# Side-chain chemistry of a minibinder against glucose 1-dehydrogenase

This site on bacterial glucose 1-dehydrogenase poses a mixed chemical problem. Small nonpolar residues on its helices and a neighbouring strand lie among glutamates, arginines and a lysine, so a binder must cover hydrophobic surface while accommodating charges of both signs.

Target sequence: MRLDGKTAIVVGAANGIGRATALAFAAAGASVACADVEAAGAKTTAADIERGGGRTLPIHLDVTESASCRAAVGATVERFGGVDVLLYGAADDDRTATVLELDEAAWDRVVRVNLTGAFLMAKATIPAMITRGGGSIILIASQLGRVGSPGRPAYCATKGALIQLAKVLAADHAAQGIRANTLSPGAVETRRMLRRWKTMEEARTVMAPKHLLGRLGQPDEIAQAALYLASDASRFMTGSDLLIDGGYTAV

Starting 68-residue minibinder: MDERDEQYERYVEMAKKMTNKELRDFIEVIRAMLRDVGDDGDGVDIRDDLYDLLTATFYVLFANEDNQ

This is the structural model for those sequences.
Amino acid sequence: MRLDGKTAIVVGAANGIGRATALAFAAAGASVACADVEAAGAKTTAADIERGGGRTLPIHLDVTESASCRAAVGATVERFGGVDVLLYGAADDDRTATVLELDEAAWDRVVRVNLTGAFLMAKATIPAMITRGGGSIILIASQLGRVGSPGRPAYCATKGALIQLAKVLAADHAAQGIRANTLSPGAVETRRMLRRWKTMEEARTVMAPKHLLGRLGQPDEIAQAALYLASDASRFMTGSDLLIDGGYTAV
Amino acid sequence: MDERDEQYERYVEMAKKMTNKELRDFIEVIRAMLRDVGDDGDGVDIRDDLYDLLTATFYVLFANEDNQ
């Protein structure tokens, strides 16, 4: 699966799935804008791409601000001439709380990052894709966009909403050569797991049995699925959810 | 806070002192500087810094337009 001559914006590129995806896209021949609110982490990912001989640009991006989204696209177009792929990997998570316990500010923050930011980045990016004659939009959802999890109302709601948003983006922009899909991982071994767990070993003990494969996914396993969705190998796939969850939701 | 994140914030604060006309003119100056910078290893750090400045300048211009 090759991305030669394509330009990708990877949102959430400082860490985890976004970093692994940026590396995989660059290795496949794409020019990659590494976008994150953590500009230093985005620069680290970009430096690694450059050491591998790839073309890249680290970008400071706050997805909750429309002007920041437009500025990130503007800088990408200036550097690389356009945008062919958008990977939206920014996410926040609510603390374990029922709707009775979750404060409205925490709910609003999760919605703003997980859902509104995807809308703002799609809005900023689609005009550039139309100019290129098409594109591929990939929204990182979750197995929790398909099934619920106790104590995670905002996260689950937003991940379900992304699955529906991709369908609407696909319906509205198919005639302009734009495909839009979600990518729904199970639990993946990233530093973000340490926001909920003291150690990765603790995270594995609780989460691995929830997967039929008896383990968590690795970021590079998700990056390969993102590469499929970015490439012409998936040219007949739009409005769909690519589930890669180790069997989490199968039973 | 990383040194690059602090530098980006300084660029944003500098750009906030400029009018929208000055911001547009400054974008053209940054574009001209980027055309002169090489893509080889000697120019990479300068190029990345100029793109940080460009991004901050775009951000302030677009934020001004949104806050009408």
């Amino acid at each position: 699966m090759r991305l030669d001559g394509k330009t990708a914006i990877v949102v959430g590129a400082a860490n985890g799935i976004g970093r692994a995806t940026a590396l995989a896209f660059a290795a496949a021949g794409a020019s990659v804008a590494c976008a994150d609110v953590e500009a230093a982490g985005a620069k680290t990912t970009a430096a690694d791409i450059e050491r591998g001989g790839g073309r890249t640009l680290p970008i400071h991006l706050d997805v909750t601000e429309s002007a920041s989204c437009r500025a990130a696209v503007g800088a990408t177009v200036e550097r690389f001439g356009g945008v062919d792929v958008l990977l939206y990997g920014a996410a926040d998570d609510d603390r374990t709380a029922t709707v009775l316990e979750l404060d409205e500010a925490a709910w609003d923050r999760v919605v703003r990052v997980n859902l509104t930011g995807a809308f703002l980045m799609a809005k900023a990016t689609i005009p550039a894709m139309i100019t290129r004659g098409g594109g591929s939009i990939i929204l990182i959802a979750s197995q929790l966009g398909r099934v619920g999890s106790p104590g995670r109302p905002a996260y689950c709601a937003t991940k379900g909403a992304l699955i529906q948003l991709a369908k609407v983006l696909a319906a509205d922009h198919a005639a302009q050569g734009i495909r839009a899909n979600t990518l729904s991982p199970g639990a993946v071994e990233t530093r973000r797991m340490l926001r909920r767990w003291k150690t990765m070993e603790e995270a594995r003990t609780v989460m691995a049995p929830k997967h039929l494969l008896g383990r968590l996914g690795q970021p590079d396993e998700i990056a390969q699925a993102a590469l499929y969705l970015a490439s012409d190998a998936s040219r007949f796939m739009t409005g769909s959810d690519l589930l890669i969850d180790g069997g989490y939701t199968a039973v | 806070m990383d040194e690059r994140d602090e530098q980006y914030e300084r660029y944003v604060e500098m750009a906030k002192k400029m009018t929208n006309k000055e911001l547009r003119d400054f974008i053209e100056v940054i574009r001209a500087m980027l055309r002169d910078v090489g893509d080889d290893g000697d120019g990479v750090d300068i190029r990345d810094d100029l793109y940080d400045l460009l991004t901050a300048t775009f951000y302030v211009l677009f934020a001004n337009e949104d806050n009408q």

All structures and outcomes here come from computation, and none from experiment. Each candidate is built on the baseline, the best design so far, and compared with it.

Initially, the binder's first helix sits near target Ala39, Ala40 and His60, and its second reaches target Glu78. Its third crosses the target strand at Leu57 and Pro58 and follows the target helix from Arg79 to Ala67.

## D48Y

The predicted effect of D48Y on binding is strongly detrimental. Binder Asp48, in the third helix, rests against target Pro58, close to the like charge of Glu50. Tyrosine removes that charge, but the candidate has no reliable pose, perhaps because the ring is too bulky.

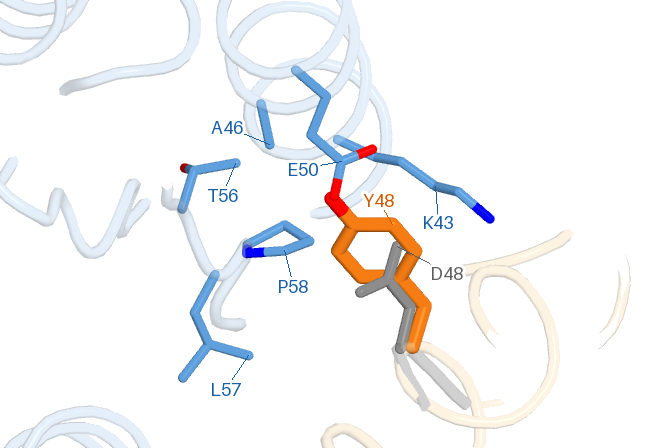
D48Y overlaid on the baseline pose near target Glu50 and Pro58, with the old side chain gray, the new one orange and target residues blue. Only one of the repeated predictions is pictured each time, with dashes for its possible hydrogen bonds; a bond that most other predictions lack is treated as absent in the text.

## R4A and D48Y

According to the model, R4A with D48Y likely diminishes binding greatly. Binder Arg4 hydrogen-bonds to the target backbone at Ala39 and Pro58 and lies against the similarly charged Lys43. The new contacts are uncertain, and because D48Y alone is already damaging, the part played by R4A is unknown.

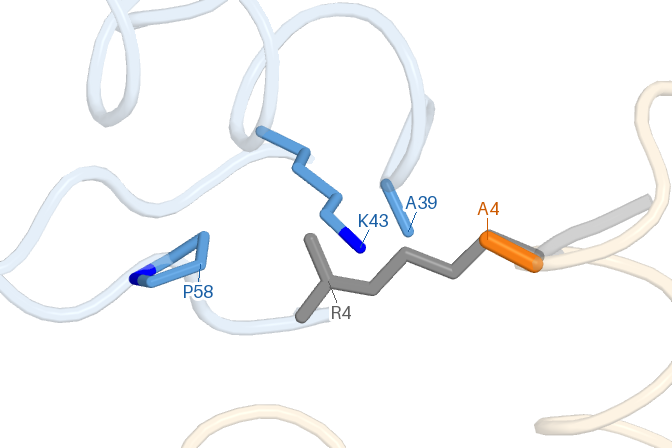
R4A overlaid on the baseline pose beside target Ala39, Lys43 and Pro58.

## T55W

Predicted binding after T55W is far worse than that of the baseline. Binder Thr55, in the third helix, only grazes target Ile59, His60, Ala71 and Ala75. With tryptophan the binder cannot be placed confidently, which suggests that this light contact leaves too little room for an indole.

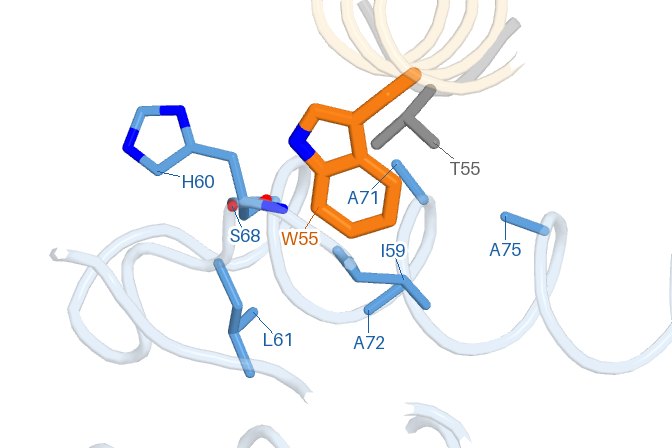
T55W among target residues including Ile59, His60, Ala71 and Ala75.

## F58I

For F58I, the computed call is far worse. Binder Phe58 lies over target Ala71 and Gly74, whose small size lets a flat ring approach the helix closely. Branched isoleucine may cover this patch poorly despite being hydrophobic, although no dependable pose confirms this.

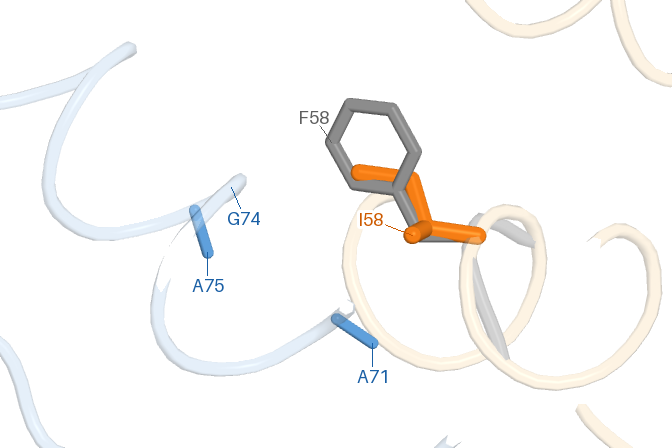
F58I overlaid on the baseline pose near target Ala71, Gly74 and Ala75.

## D66R

The modelled effect of D66R is severely detrimental. Binder Asp66, toward the end of the third helix, forms a salt bridge with target Arg70. Arginine would turn that attraction into repulsion, a plausible reason why the complex becomes ill-defined.

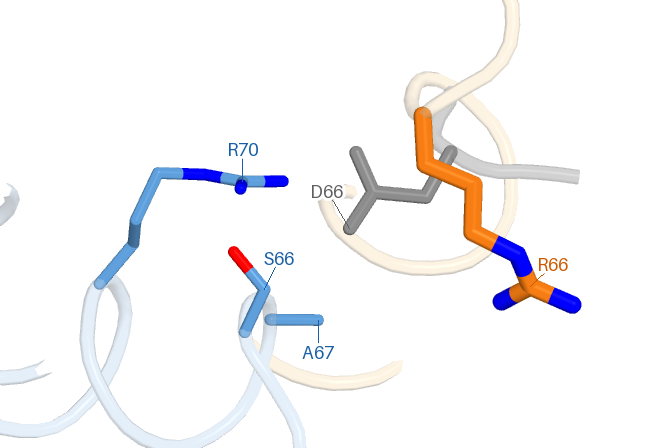
D66R overlaid on the baseline pose near target Ser66, Ala67 and Arg70.

## D48W and A63K

The model indicates that D48W with A63K likely weakens binding sharply. Binder Asp48 contacts target Pro58, whereas binder Ala63 scarcely reaches target Ala67. Neither replacement can be located reliably. The result echoes D48Y in suggesting that large rings fit poorly here, but the lysine may also contribute.

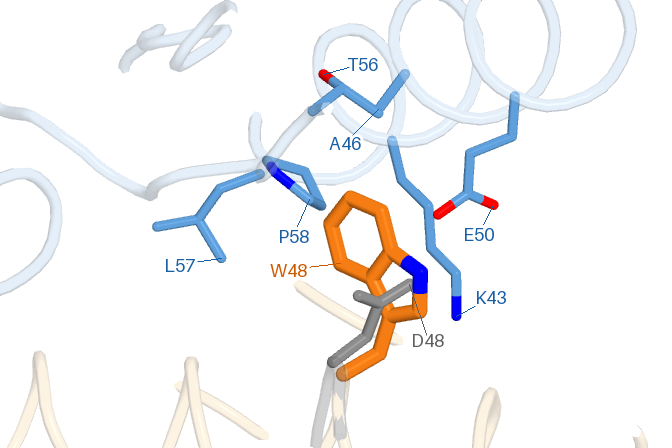
D48W overlaid on the baseline pose near target Lys43, Glu50 and Pro58.

## R31Y

Binding after R31Y is expected to fall far below that of the baseline. Binder Arg31, in the second helix, lies against target Glu78 and forms a salt bridge with it. Tyrosine cannot supply the positive charge, which may explain the lack of a convincing pose.

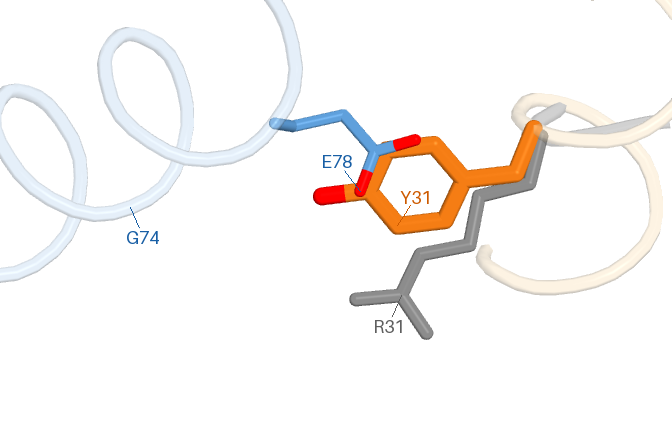
R31Y overlaid on the baseline pose beside target Gly74 and Glu78.

## Y8R and D66P

For Y8R with D66P, the prediction is far worse, with no settled placement. Binder Tyr8 gives up the ring that meets target His60, and binder Asp66 the charge that pairs with target Arg70. Proline may also distort the helix, and these costs cannot be separated.

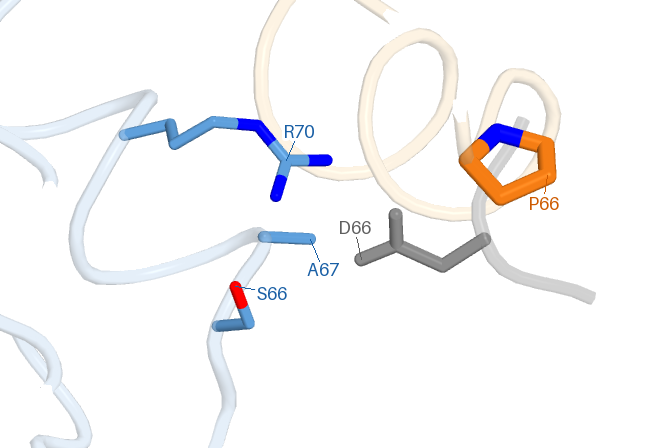
D66P overlaid on the baseline pose near target Ala67 and Arg70.

## D36A

The predicted effect of D36A is strongly favorable. Binder residue 36, in the second helix, makes no persistent target contact as either aspartate or alanine. Elsewhere, binder Arg47 gains packing against target Arg79, and the backbone of binder Phe62 loses its hydrogen bond to target Arg70.

These contacts do not explain so large a gain. Alanine may stabilize the helix or ease repulsion within an acidic stretch of the binder. D36A is carried forward into the new baseline.

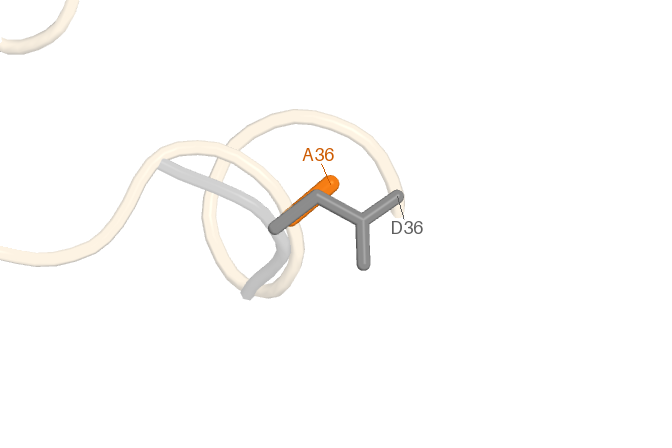
D36A, with no target residue near enough to be drawn.

## D5I and Y51E

By the model's account, D5I with Y51E likely reduces binding greatly. In the new baseline, binder Asp5 touches target Ala39 and hydrogen-bonds to its backbone, while binder Tyr51 packs against target Leu57, Glu78 and Arg79. The candidate's pose is unresolved, and losing either the polar group or the ring could be responsible.

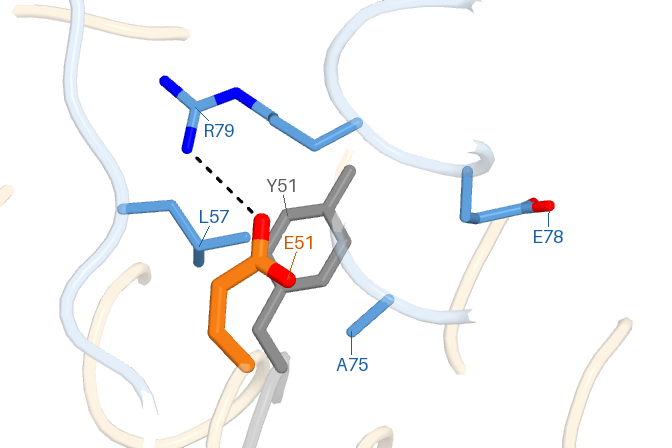
Y51E near target Leu57, Ala75, Glu78 and Arg79.

## D2E and D5R

Computed binding after D2E and D5R is much poorer than that of the baseline. Binder Asp2, in the N-terminal loop, hydrogen-bonds to the backbone of target Ala40, as binder Asp5 does at target Ala39. Longer side chains might overshoot these nearby partners, though the new geometry is too uncertain to tell.

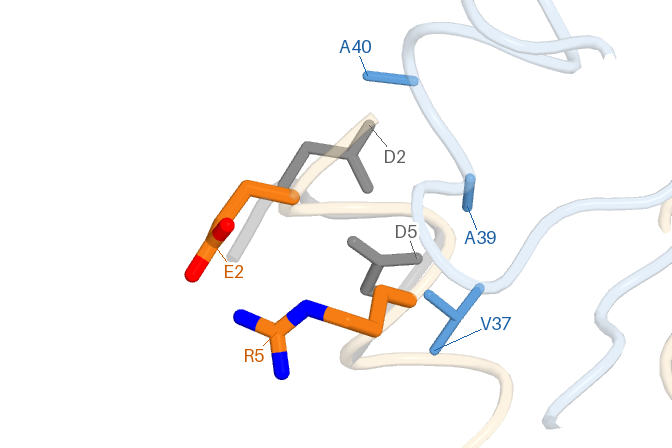
D2E and D5R overlaid on the baseline pose near target Val37, Ala39 and Ala40.

## D66Y

For D66Y, the modelled verdict is far worse. Tyrosine cannot reproduce the salt bridge between binder Asp66 and target Arg70, and no trustworthy pose emerges. Since a neutral replacement fares badly just as a positive one does, the negative charge itself probably matters.

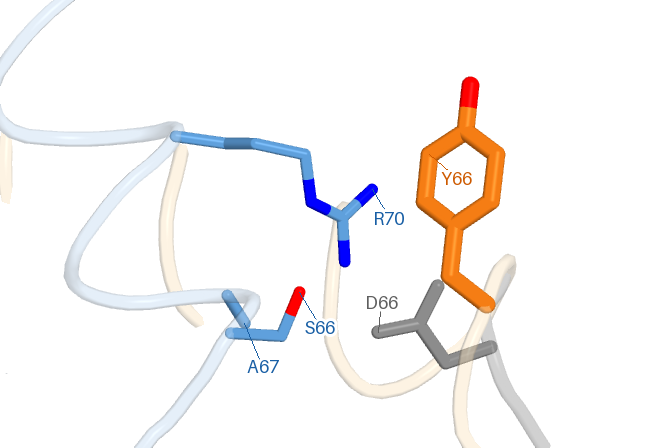
D66Y overlaid on the baseline pose beside target Ala67 and Arg70.

## T55E and D66M

The computed effect of T55E with D66M is heavily detrimental, leaving the interface undefined. Binder Thr55 rests on target Ala71 in this baseline, so glutamate could bury a charge against nonpolar surface. Methionine meanwhile removes the acidic partner of target Arg70. Either mutation might suffice.

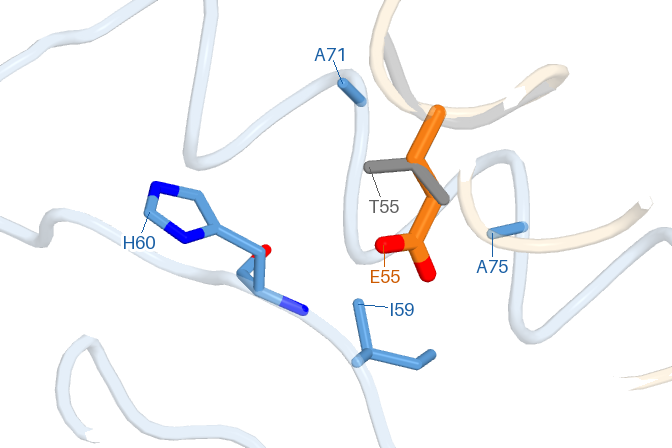
T55E overlaid on the baseline pose near target Ile59, His60, Ala71 and Ala75.

## Y51E

The model suggests that Y51E alone likely diminishes binding by a wide margin. Binder Glu51 still touches target Leu57 and gains a salt bridge with Arg79, but the tyrosine's packing against target Glu78 and Arg79 disappears. Binder Asp48 also loses its packing with target Pro58. The new charge pair apparently cannot replace the ring's broad contact.

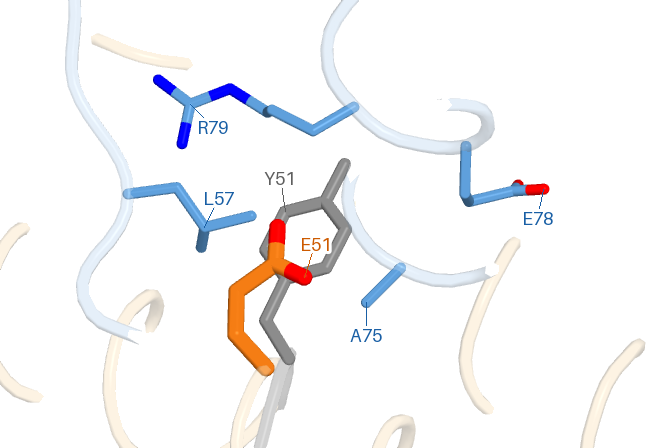
Y51E beside target Leu57, Ala75, Glu78 and Arg79.

## D5F and Y51M

Predicted binding after D5F and Y51M is worse than that of the baseline. Binder Phe5 abandons the aspartate's contacts with target Ala39 to lie against His60, while binder Asp2 and Arg4 gain hydrogen bonds to the backbone of target Ala39. Binder Met51 keeps target Leu57 but exchanges Glu78 and Arg79 for Ala75. This fits a preference for tyrosine, although neither mutation is isolated.

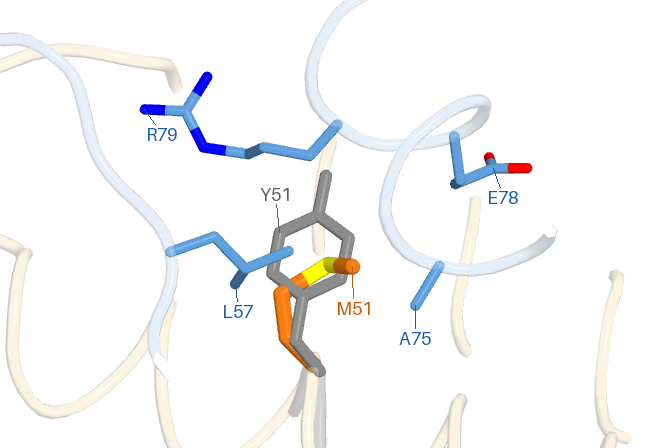
Y51M near target Leu57, Ala75, Glu78 and Arg79.

## R4A and D5T

For R4A with D5T, the computed call is better. Binder Arg4 packs only against target Lys43 in this baseline, whereas Ala4 nestles against target Ala39, Ala40 and Lys43. Binder Thr5 retains the hydrogen bond to the backbone of target Ala39, without the aspartate's packing, and binder Asp52 gains a salt bridge with target Lys43.

Removing a positive neighbour may free that lysine to pair, but the gain cannot be assigned to either mutation alone. Both are carried forward.

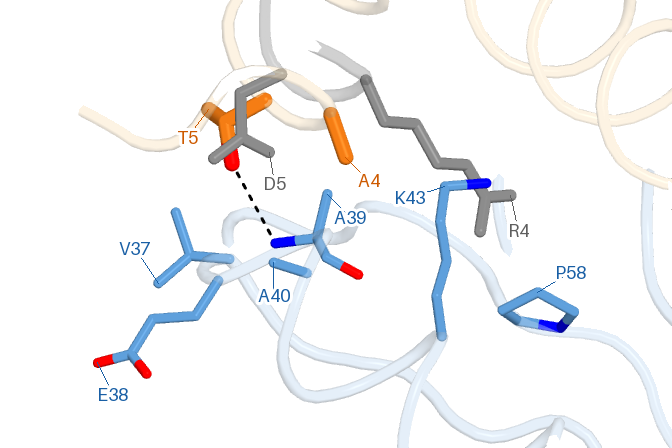
R4A and D5T near target Ala39, Ala40, Lys43 and Pro58.

## The design with R4A, D5T and D36A

The best design overall combines R4A, D5T and D36A. It ranks far above the start, and its interface is predicted with confidence.

Final sequence: MDEATEQYERYVEMAKKMTNKELRDFIEVIRAMLRAVGDDGDGVDIRDDLYDLLTATFYVLFANEDNQ

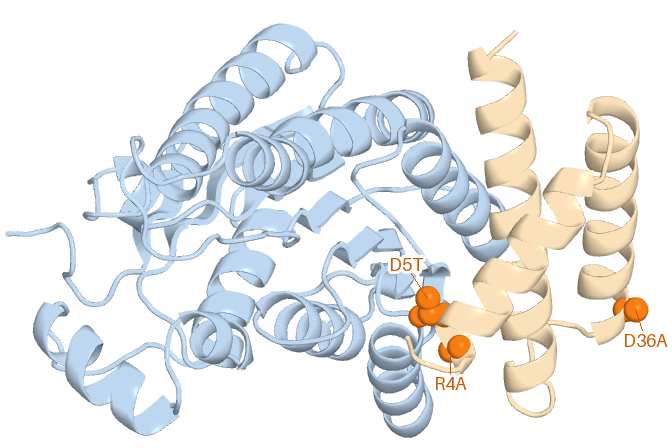
The whole final complex, with the target pale blue, the binder pale orange and side chains that differ from the start as orange spheres.

The predictions favor an aromatic face on the binder's third helix, with Tyr51 across target Leu57, Glu78 and Arg79, and Phe58 over target Ala71 and Gly74. A compact Thr55 sits between the rings. Binder Tyr59 and Phe62 extend this face toward target Ala67, although neither is varied here.

Complementary charges border the face. Binder Arg31 and Asp66 are favored opposite target Glu78 and Arg70, while binder Asp39, Arg47 and Asp52 add modelled salt bridges whose individual value is untested. In the binder's first helix, a small Ala4 and a hydrogen-bonding Thr5 are favored as a pair, and away from the interface Ala36 is preferred to aspartate.

The predictions argue against large rings at binder positions 48 and 55, against removing the charges at 31 and 66, and against giving up the rings at 51 and 58, even when the replacement is hydrophobic or offers a new salt bridge.